# Redesigning a nanobody against an NTF2 family protein

The target was a nuclear transport factor 2 family protein from Brochothrix thermosphacta.

Target sequence: MTIQLPDSVRNYFQASNTYESDILLDCFVEDAIFDDIGTIYTGRVAIKNHLVQENNDLNTHTSILKGVKVKDDYLVTAKVSGDFAGSPINFNFLFTTKNEKISKIKISLVD

Starting nanobody, numbered sequentially: DVQLVESGGGLVQPGGSLRLSCAASESISISDQMAWYRQGPGEQRELVAVITGDGVTNYADSVKGRFTISRDNAKNMVYLLMSNLRPEDTAVYYCNRLFKGPWGQGTQVTVSS

Modelled complex:
């Protein structure tokens, strides 16, 4: 069952798929943390730069499969496809929000 | 191109343990995330474990608590310690840099009584 996701989370996925770097930047608080399968990026500028680089390098596309609220966080299961070995792969994106913007994303593997 | 050779597979009873090894032909960059994948009979290849250059690990839920990925950067080796094996863990196991190809031959793990 997919719940209504915050604007910042929906905008994150939309901007990621359209490669709109200014919109990606605006999704995050200034000191946001992005835990990309154990690699940590700190600060929204660093996060935006990483996402833009990865999108360009791998031509990624992300499709939301499921979203649920877990306490004060949002757990989104999404399929990620692109120019990488093993594509597509499903991942869990755990979003924490603050002041209606993303303060943390943790990406982890799904069964 | 870096070649990766998997070994350590075999036939084991349910509840048993195996340690898989992955030897790289050249130095693996510290910045490369290394991964184990598996492909069971008639299934798509799935990602089961990832380790960063500085040792942070991530596991698929189906293997969490039972499998341990590790790496030895000095020896250009990646390992997968598998414990409490189940028949559904039966698969060919492949090692690679995360999201990279080509694939090696893999190593067969068969869990059967």
């Amino acid at each position: 069952m997919t719940i209504q996701l915050p604007d910042s989370v929906r905008n994150y996925f939309q901007a990621s798929n359209t490669y709109e770097s200014d919109i990606l930047l605006d999704c995050f608080v200034e000191d946001a943390i992005f835990d990309d399968i154990g690699t940590i990026y700190t600060g929204r500028v660093a996060i935006k730069n990483h996402l833009v680089q990865e999108n360009n390098d791998l031509n990624t596309h992300t499709s939301i499969l499921k979203g649920v609220k877990v306490k004060d966080d949002y757990l989104v299961t999404a399929k990620v496809s692109g120019d990488f070995a093993g594509s597509p792969i499903n991942f869990n994106f755990l979003f924490t929000t603050k002041n209606e913007k993303i303060s943390k994303i943790k990406i982890s593997l799904v069964d | 191109d870096v070649q990766l050779v998997e070994s350590g597979g075999g036939l084991v009873q349910p509840g048993g343990s195996l340690r898989l090894s992955c030897a790289a032909s050249e130095s693996i960059s510290i910045s490369d995330q290394m991964a184990w994948y598996r492909q069971g009979p008639g299934e798509q290849r799935e990602l089961v474990a990832v380790i960063t250059g500085d040792g942070v690990t991530n596991y698929a839920d189906s293997v969490k608590g039972r499998f341990t990925i590790s790496r030895d950067n000095a020896k250009n080796m990646v390992y997968l310690l598998m414990s409490n094996l189940r028949p559904e863990d039966t698969a060919v196991y492949y090692c690679n840099r995360l999201f990279k190809g080509p694939w090696g031959q893999g190593t067969q793990v068969t869990v059967s009584s």

All structures and outcomes came from computation, not from experiment.

## Trial 1

Changing Thr52 to Ser and Lys100 to Tyr raised computed binding over the starting design. Ser52 lay against the target's Gly38, as threonine had, and Tyr100, like lysine, only grazed the target's Ala85. The binder's Tyr37 gained a hydrogen bond to the Ala85 backbone, so the benefit may have been indirect. This design became the reference.

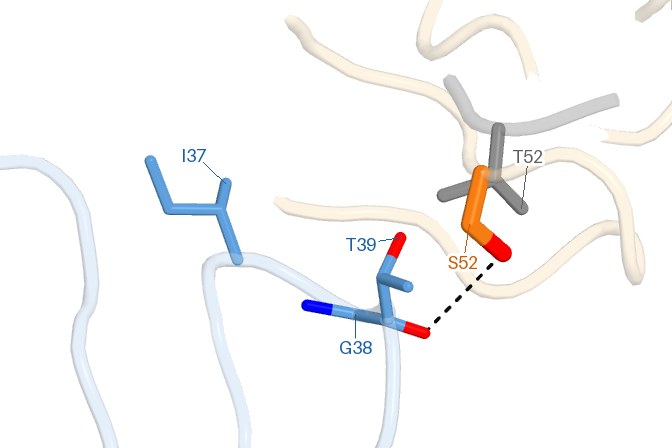
Thr52 to Ser beside target Gly38, with the old side chain gray, the new one orange and the target blue. Dashes in these pictures mark polar contacts in a single prediction; the discussion ignores those that don't recur across predictions.

## Trial 2

Gln33 to Asn with Ser52 to Asn was expected to hurt, and the binder could not be placed reliably. Gln33 had hydrogen-bonded to the target's Thr39 and the backbone of Asp36 and Ile37. Asparagine, one carbon shorter, may not have reached them.

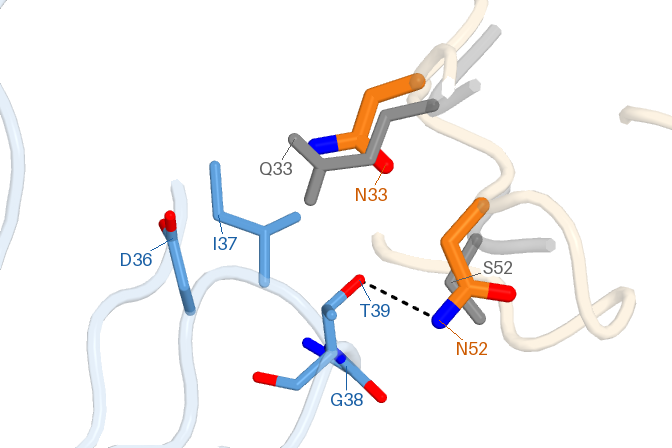
Ser52 to Asn and Gln33 to Asn near target Asp36 to Thr39.

## Trial 3

With Ser52 to Leu, Leu98 to Gln, Phe99 to Trp and Tyr100 to Trp, computed binding fell sharply and the pose became uncertain. Phe99 had nestled among the target's Leu58, Phe84, Ile89 and Phe91, a hydrophobic patch that tryptophan may have overfilled.

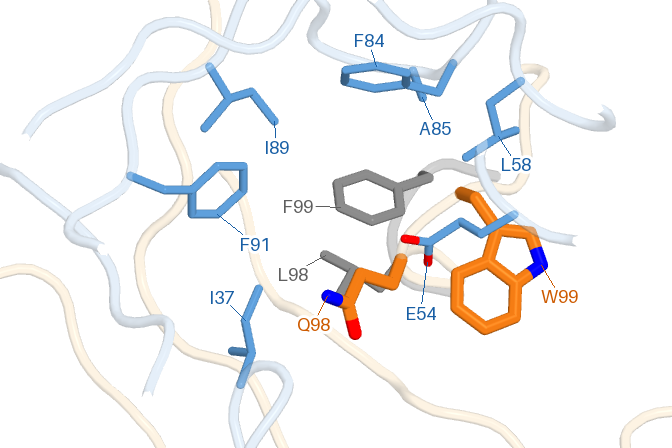
Phe99 to Trp and Leu98 to Gln, overlaid on the reference pose, near target Ile37, Phe84 and Phe91.

## Trial 4

Ser31 to Thr, Gln33 to Thr, Ser52 to Asn and Asn58 to Thr were predicted to be very harmful, leaving no dependable pose. Ser31 had made no lasting contact. Likelier causes included shortening Gln33 and disturbing Asn58, which had rested on the target's Ile37, Ser108 and Leu109.

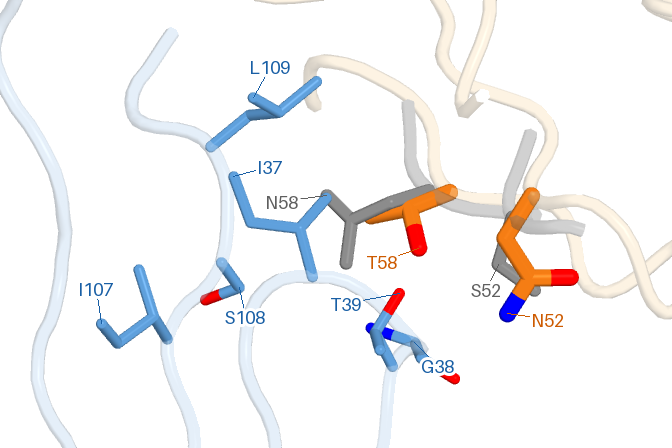
Asn58 to Thr and Ser52 to Asn near target Ile37, Gly38, Ser108 and Leu109.

## Trial 5

Computed binding dropped steeply with Ser31 to Thr, Gln33 to Leu, Ser52 to Thr and Gly101 to Pro. The arrangement was unresolved, but leucine could not have kept Gln33's side-chain hydrogen bonds, and proline may have constrained the CDR3 loop.

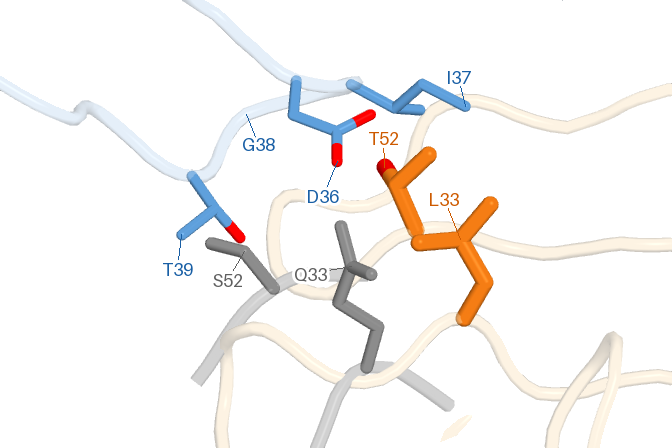
Gln33 to Leu and Ser52 to Thr near target Asp36 to Thr39.

## Trial 6

Val50 to Glu, Phe99 to Leu and Tyr100 to Phe were expected to hurt badly, and no trustworthy pose emerged. Val50 had touched the target's Ile37 and Leu109, poor neighbors for a charge. Leu99 would also have offered the hydrophobic patch less surface than phenylalanine.

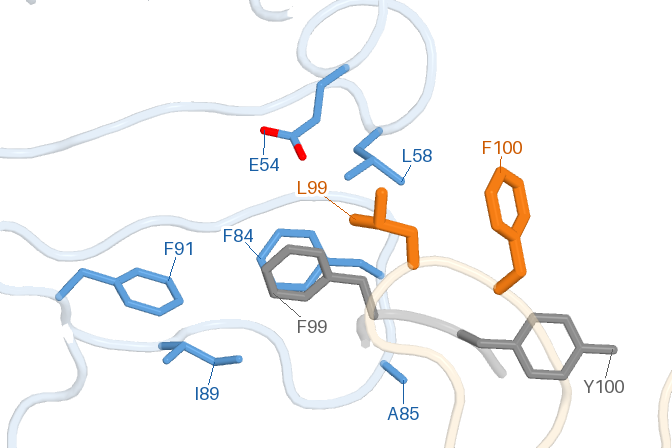
Phe99 to Leu and Tyr100 to Phe, overlaid on the reference pose, near target Leu58, Phe84 and Ala85.

## Trial 7

Combining Ser52 to Asp, Tyr59 to Met, Phe99 to Trp and Gly101 to Gln sent computed binding far down, with the placement in doubt. Tyr59 and Gly101 had been peripheral, so a charge beside the target's Gly38 or the larger ring at binder position 99 seemed likelier causes.

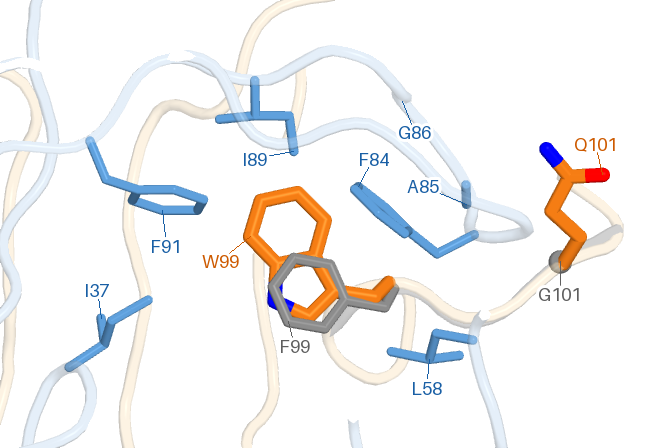
Phe99 to Trp and Gly101 to Gln, overlaid on the reference pose, near target Phe84, Ala85 and Ile89.

## Trial 8

Ser52 to Ala and Tyr100 to Arg were predicted to be harmful, and the pose was unreliable. Alanine removed a hydroxyl next to the target's Gly38, while arginine replaced a ring that had only brushed Ala85. These light contacts did not explain the loss.

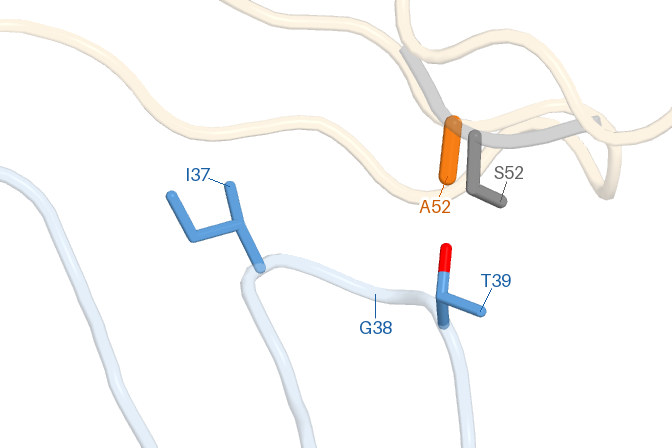
Ser52 to Ala beside target Ile37, Gly38 and Thr39.

## Trial 9

After Tyr59 to Gln, Tyr100 to Phe and Gly101 to Gln, computed binding went down, without a settled pose. Tyr59 had skimmed the target's Leu109, and the other two its Ala85, so the contacts offered no clear reason.

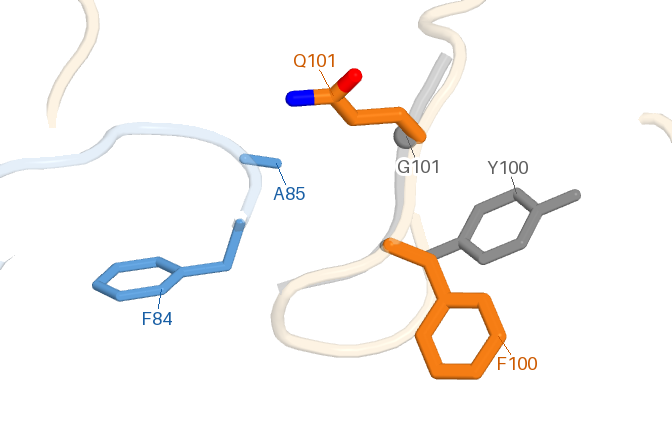
Gly101 to Gln and Tyr100 to Phe near target Phe84 and Ala85.

## Trial 10

Ser52 to Asn with Val56 to Thr was expected to hurt greatly, and the binder's position became uncertain. Both original residues had sat against the target's Gly38. Glycine allows a close approach to the backbone, which may have left little room for Asn52.

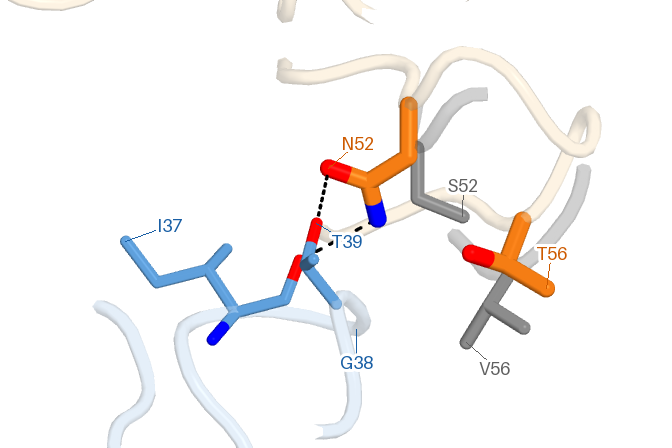
Ser52 to Asn and Val56 to Thr around target Gly38.

## Trial 11

A large fall in computed binding followed Asn58 to Pro, Tyr59 to Asn, Phe99 to Met and Tyr100 to Trp. No pose was convincing. Proline may have distorted the binder strand facing the target's Ser108 and Leu109, and flexible methionine may have filled the hydrophobic patch less well than Phe99.

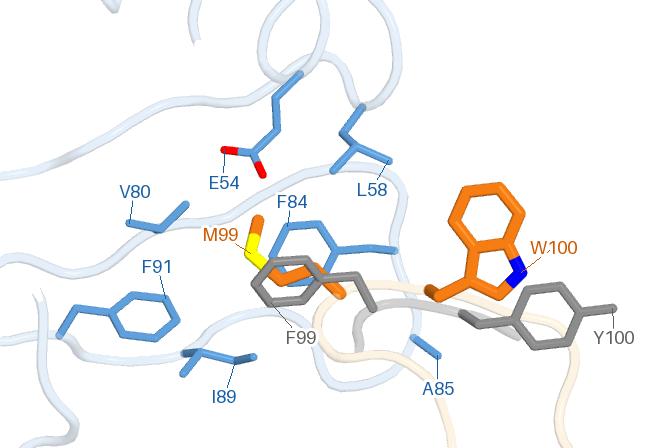
Phe99 to Met and Tyr100 to Trp near target Leu58, Phe84, Ile89 and Phe91.

## Trial 12

Val56 to Asn, Tyr59 to Val and Tyr100 to Trp were predicted to be helpful. Asn56 kept valine's contact with the target's Gly38 and added a hydrogen bond to its backbone, a plausible source of the gain. Ser52 now bonded to that backbone too. Val59 and Trp100 stayed peripheral, and the binder's Tyr37 lost its bond to Ala85. All three changes entered the reference.

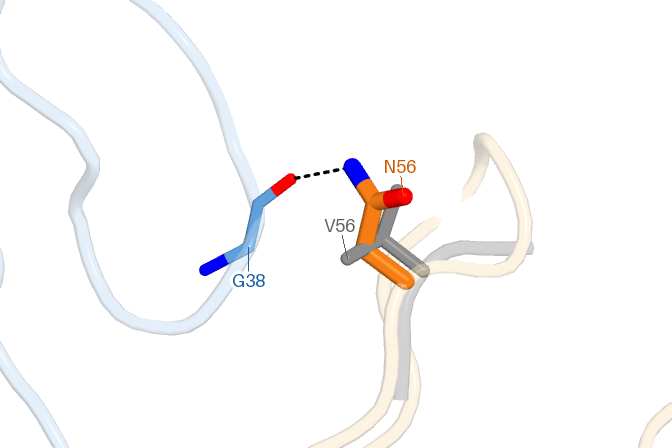
Val56 to Asn beside target Gly38.

## Trial 13

Gln33 to Thr and Asn56 to Val lowered computed binding sharply, leaving the pose undetermined. Valine gave up the side-chain bond to the target's Gly38, and threonine was probably too short for Gln33's partners on Asp36, Ile37 and Thr39.

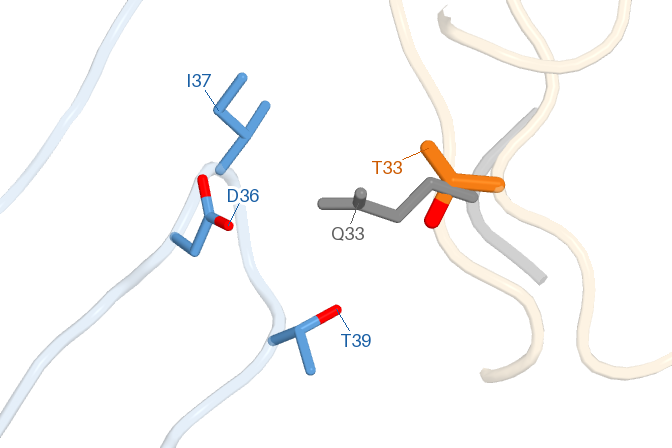
Gln33 to Thr near target Asp36, Ile37 and Thr39.

## Trial 14

Gln33 to Ile, Ser52 to Thr, Asn56 to Thr and Trp100 to Tyr were expected to hurt substantially, with no reliable placement. The first three altered residues that had hydrogen-bonded along the target's Asp36 to Thr39. Isoleucine had no polar group to offer, and the threonines may have aimed their hydroxyls differently.

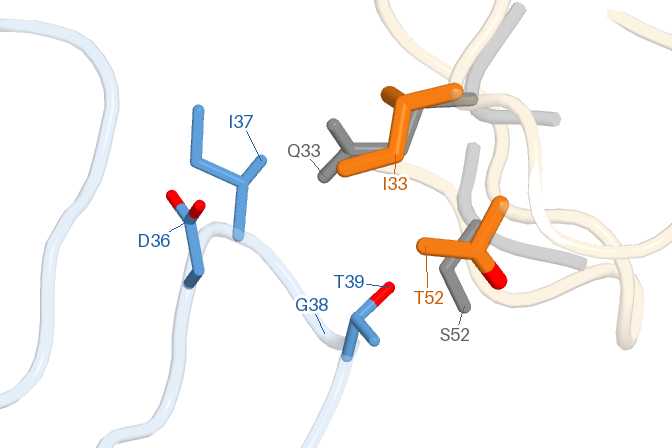
Gln33 to Ile and Ser52 to Thr near target Asp36 to Thr39.

## Trial 15

With Asp32 to Tyr, Gln33 to Arg, Trp100 to Tyr and Gly101 to Ser, computed binding rose sharply. Arg33 kept the bond to the target's Asp36 backbone, gave up those to Ile37 and Thr39, leaned on Ile37, and formed salt bridges with Asp36 and Glu54. Its long, positive side chain suited that acidic pair.

Where Trp100 had only grazed the target's Ala85, Tyr100 hydrogen-bonded to Asp57 and lay against Asp57 and Leu58. It had not done so in the earlier reference, so the accompanying changes probably mattered. Tyr32 made no steady contact and Ser101 very little. The binder's Trp103 gained contact with Gly86, while Phe99 lost contact with Ile89 and its backbone bond to Ala85. No change could be credited alone, and all four entered the reference.

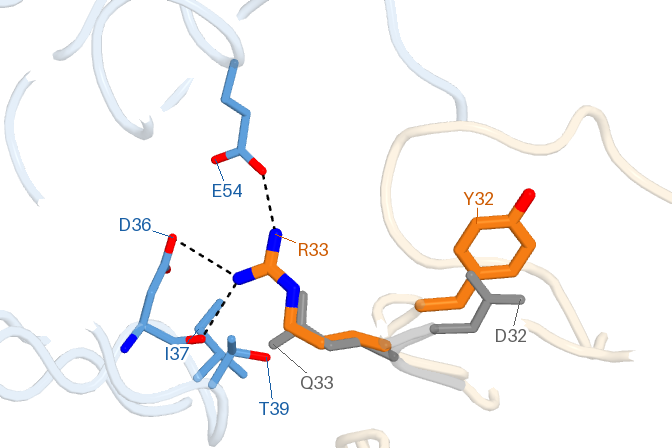
Gln33 to Arg and Asp32 to Tyr near target Asp36, Ile37 and Glu54.

## Trial 16

Arg33 to Met, Leu98 to Asn, Phe99 to Tyr and Tyr100 to Asp were predicted to be very harmful, and the pose lost definition. Methionine could not form salt bridges, Asn98 and Tyr99 brought polar groups to hydrophobic contacts, and Asp100 risked repelling the target's Asp57.

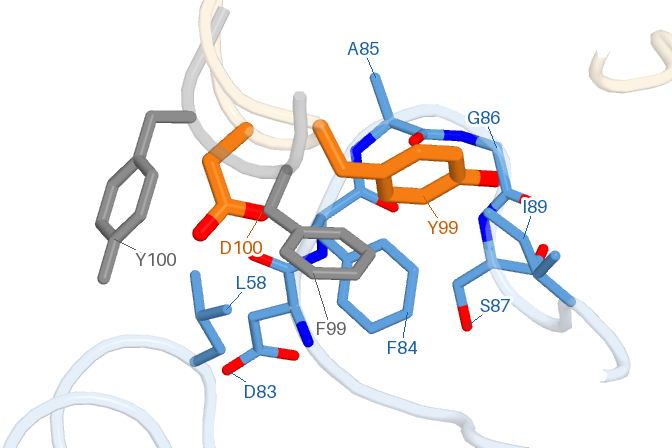
Phe99 to Tyr and Tyr100 to Asp, overlaid on the reference pose, near target Leu58, Phe84 and Ala85.

## Trial 17

Computed binding went far down with Arg33 to Lys, Asn56 to Ser, Leu98 to Ile and Pro102 to Gly, and no pose could be trusted. Lysine kept the charge but lacked arginine's broad guanidinium group. Ser56 may also have fallen short of the target's Gly38, Ile98 may have fitted Ile37 differently, and glycine may have loosened CDR3.

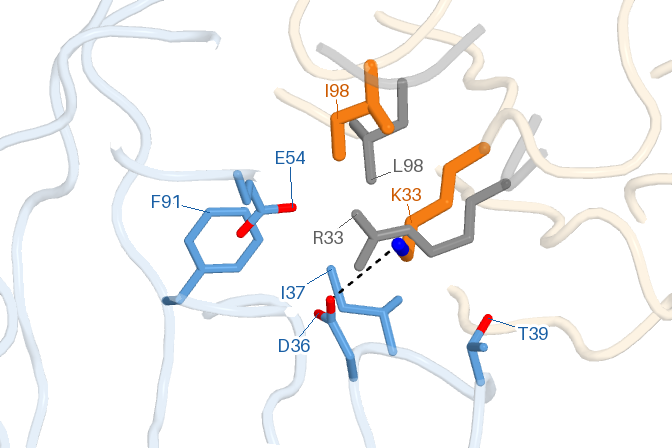
Arg33 to Lys and Leu98 to Ile near target Asp36, Ile37 and Glu54.

## Trial 18

Arg33 to Tyr, Leu98 to Gln and Ser101 to Trp were expected to hurt severely. The placement was unclear, but tyrosine removed the charge facing the target's Asp36 and Glu54, and glutamine put an amide where Leu98 had met hydrophobic Ile37.

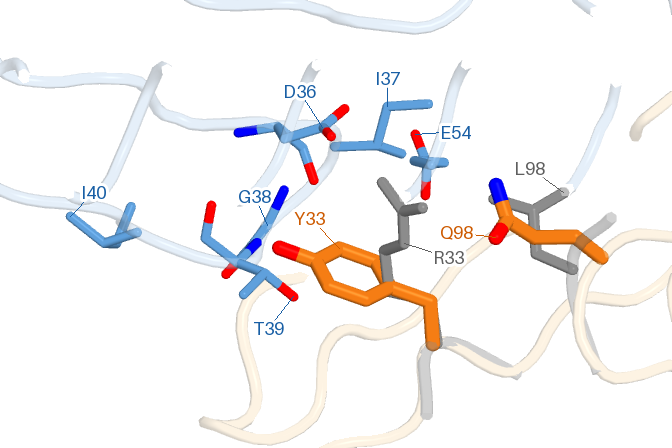
Arg33 to Tyr and Leu98 to Gln, overlaid on the reference pose, near target Asp36, Ile37 and Glu54.

## Trial 19

Arg33 to Pro, Ser52 to Asp, Val59 to Pro and Phe99 to His cut computed binding heavily, with no credible pose. Besides removing the salt bridges, they put an acid near the target's Gly38 backbone and a more polar ring at the hydrophobic patch. The prolines may also have strained the binder.

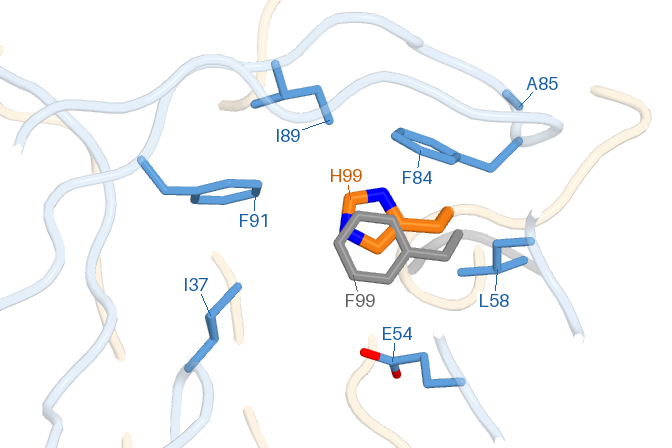
Phe99 to His, overlaid on the reference pose, near target Leu58, Phe84 and Phe91.

## What the predictions favor

The best design came from trial 15, with a confidently modelled interface and far better predicted binding than the start. It carried Tyr32, Arg33, Ser52, Asn56, Val59, Tyr100 and Ser101.

Final sequence: DVQLVESGGGLVQPGGSLRLSCAASESISISYRMAWYRQGPGEQRELVAVISGDGNTNVADSVKGRFTISRDNAKNMVYLLMSNLRPEDTAVYYCNRLFYSPWGQGTQVTVSS

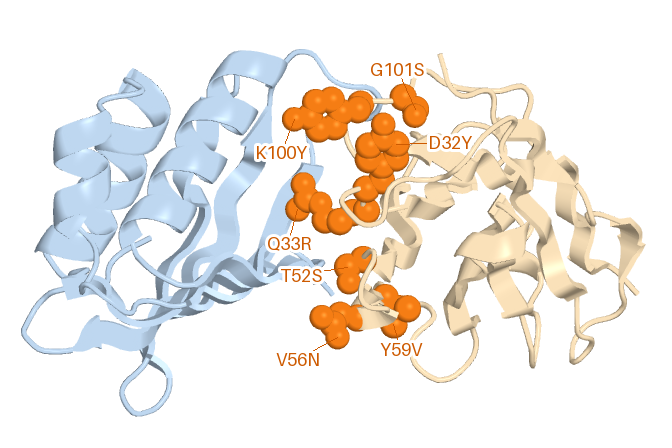
The final complex, target pale blue and binder pale orange, with side chains that differ from the start as orange spheres.

The predictions favored arginine at binder position 33 for the target's Asp36 and Glu54, compact hydrogen-bonding residues at 52 and 56 for the Gly38 backbone, and Tyr100 for Asp57 and Leu58. Hydrophobic contact came from Phe99 against the target's Leu58, Phe84 and Phe91, and from Val50 and Leu98 against Ile37. The binder's Asn58 covered Ile37, Ser108 and Leu109, supported by framework residues Tyr37, Leu47 and Trp103 elsewhere on the interface.

Every trial combined changes, so the warnings apply to combinations rather than single residues. The predictions disfavored designs with short or nonpolar residues at binder position 33, larger or acidic ones at 52, polar ones at 50 or 98, or any tested replacement for Phe99.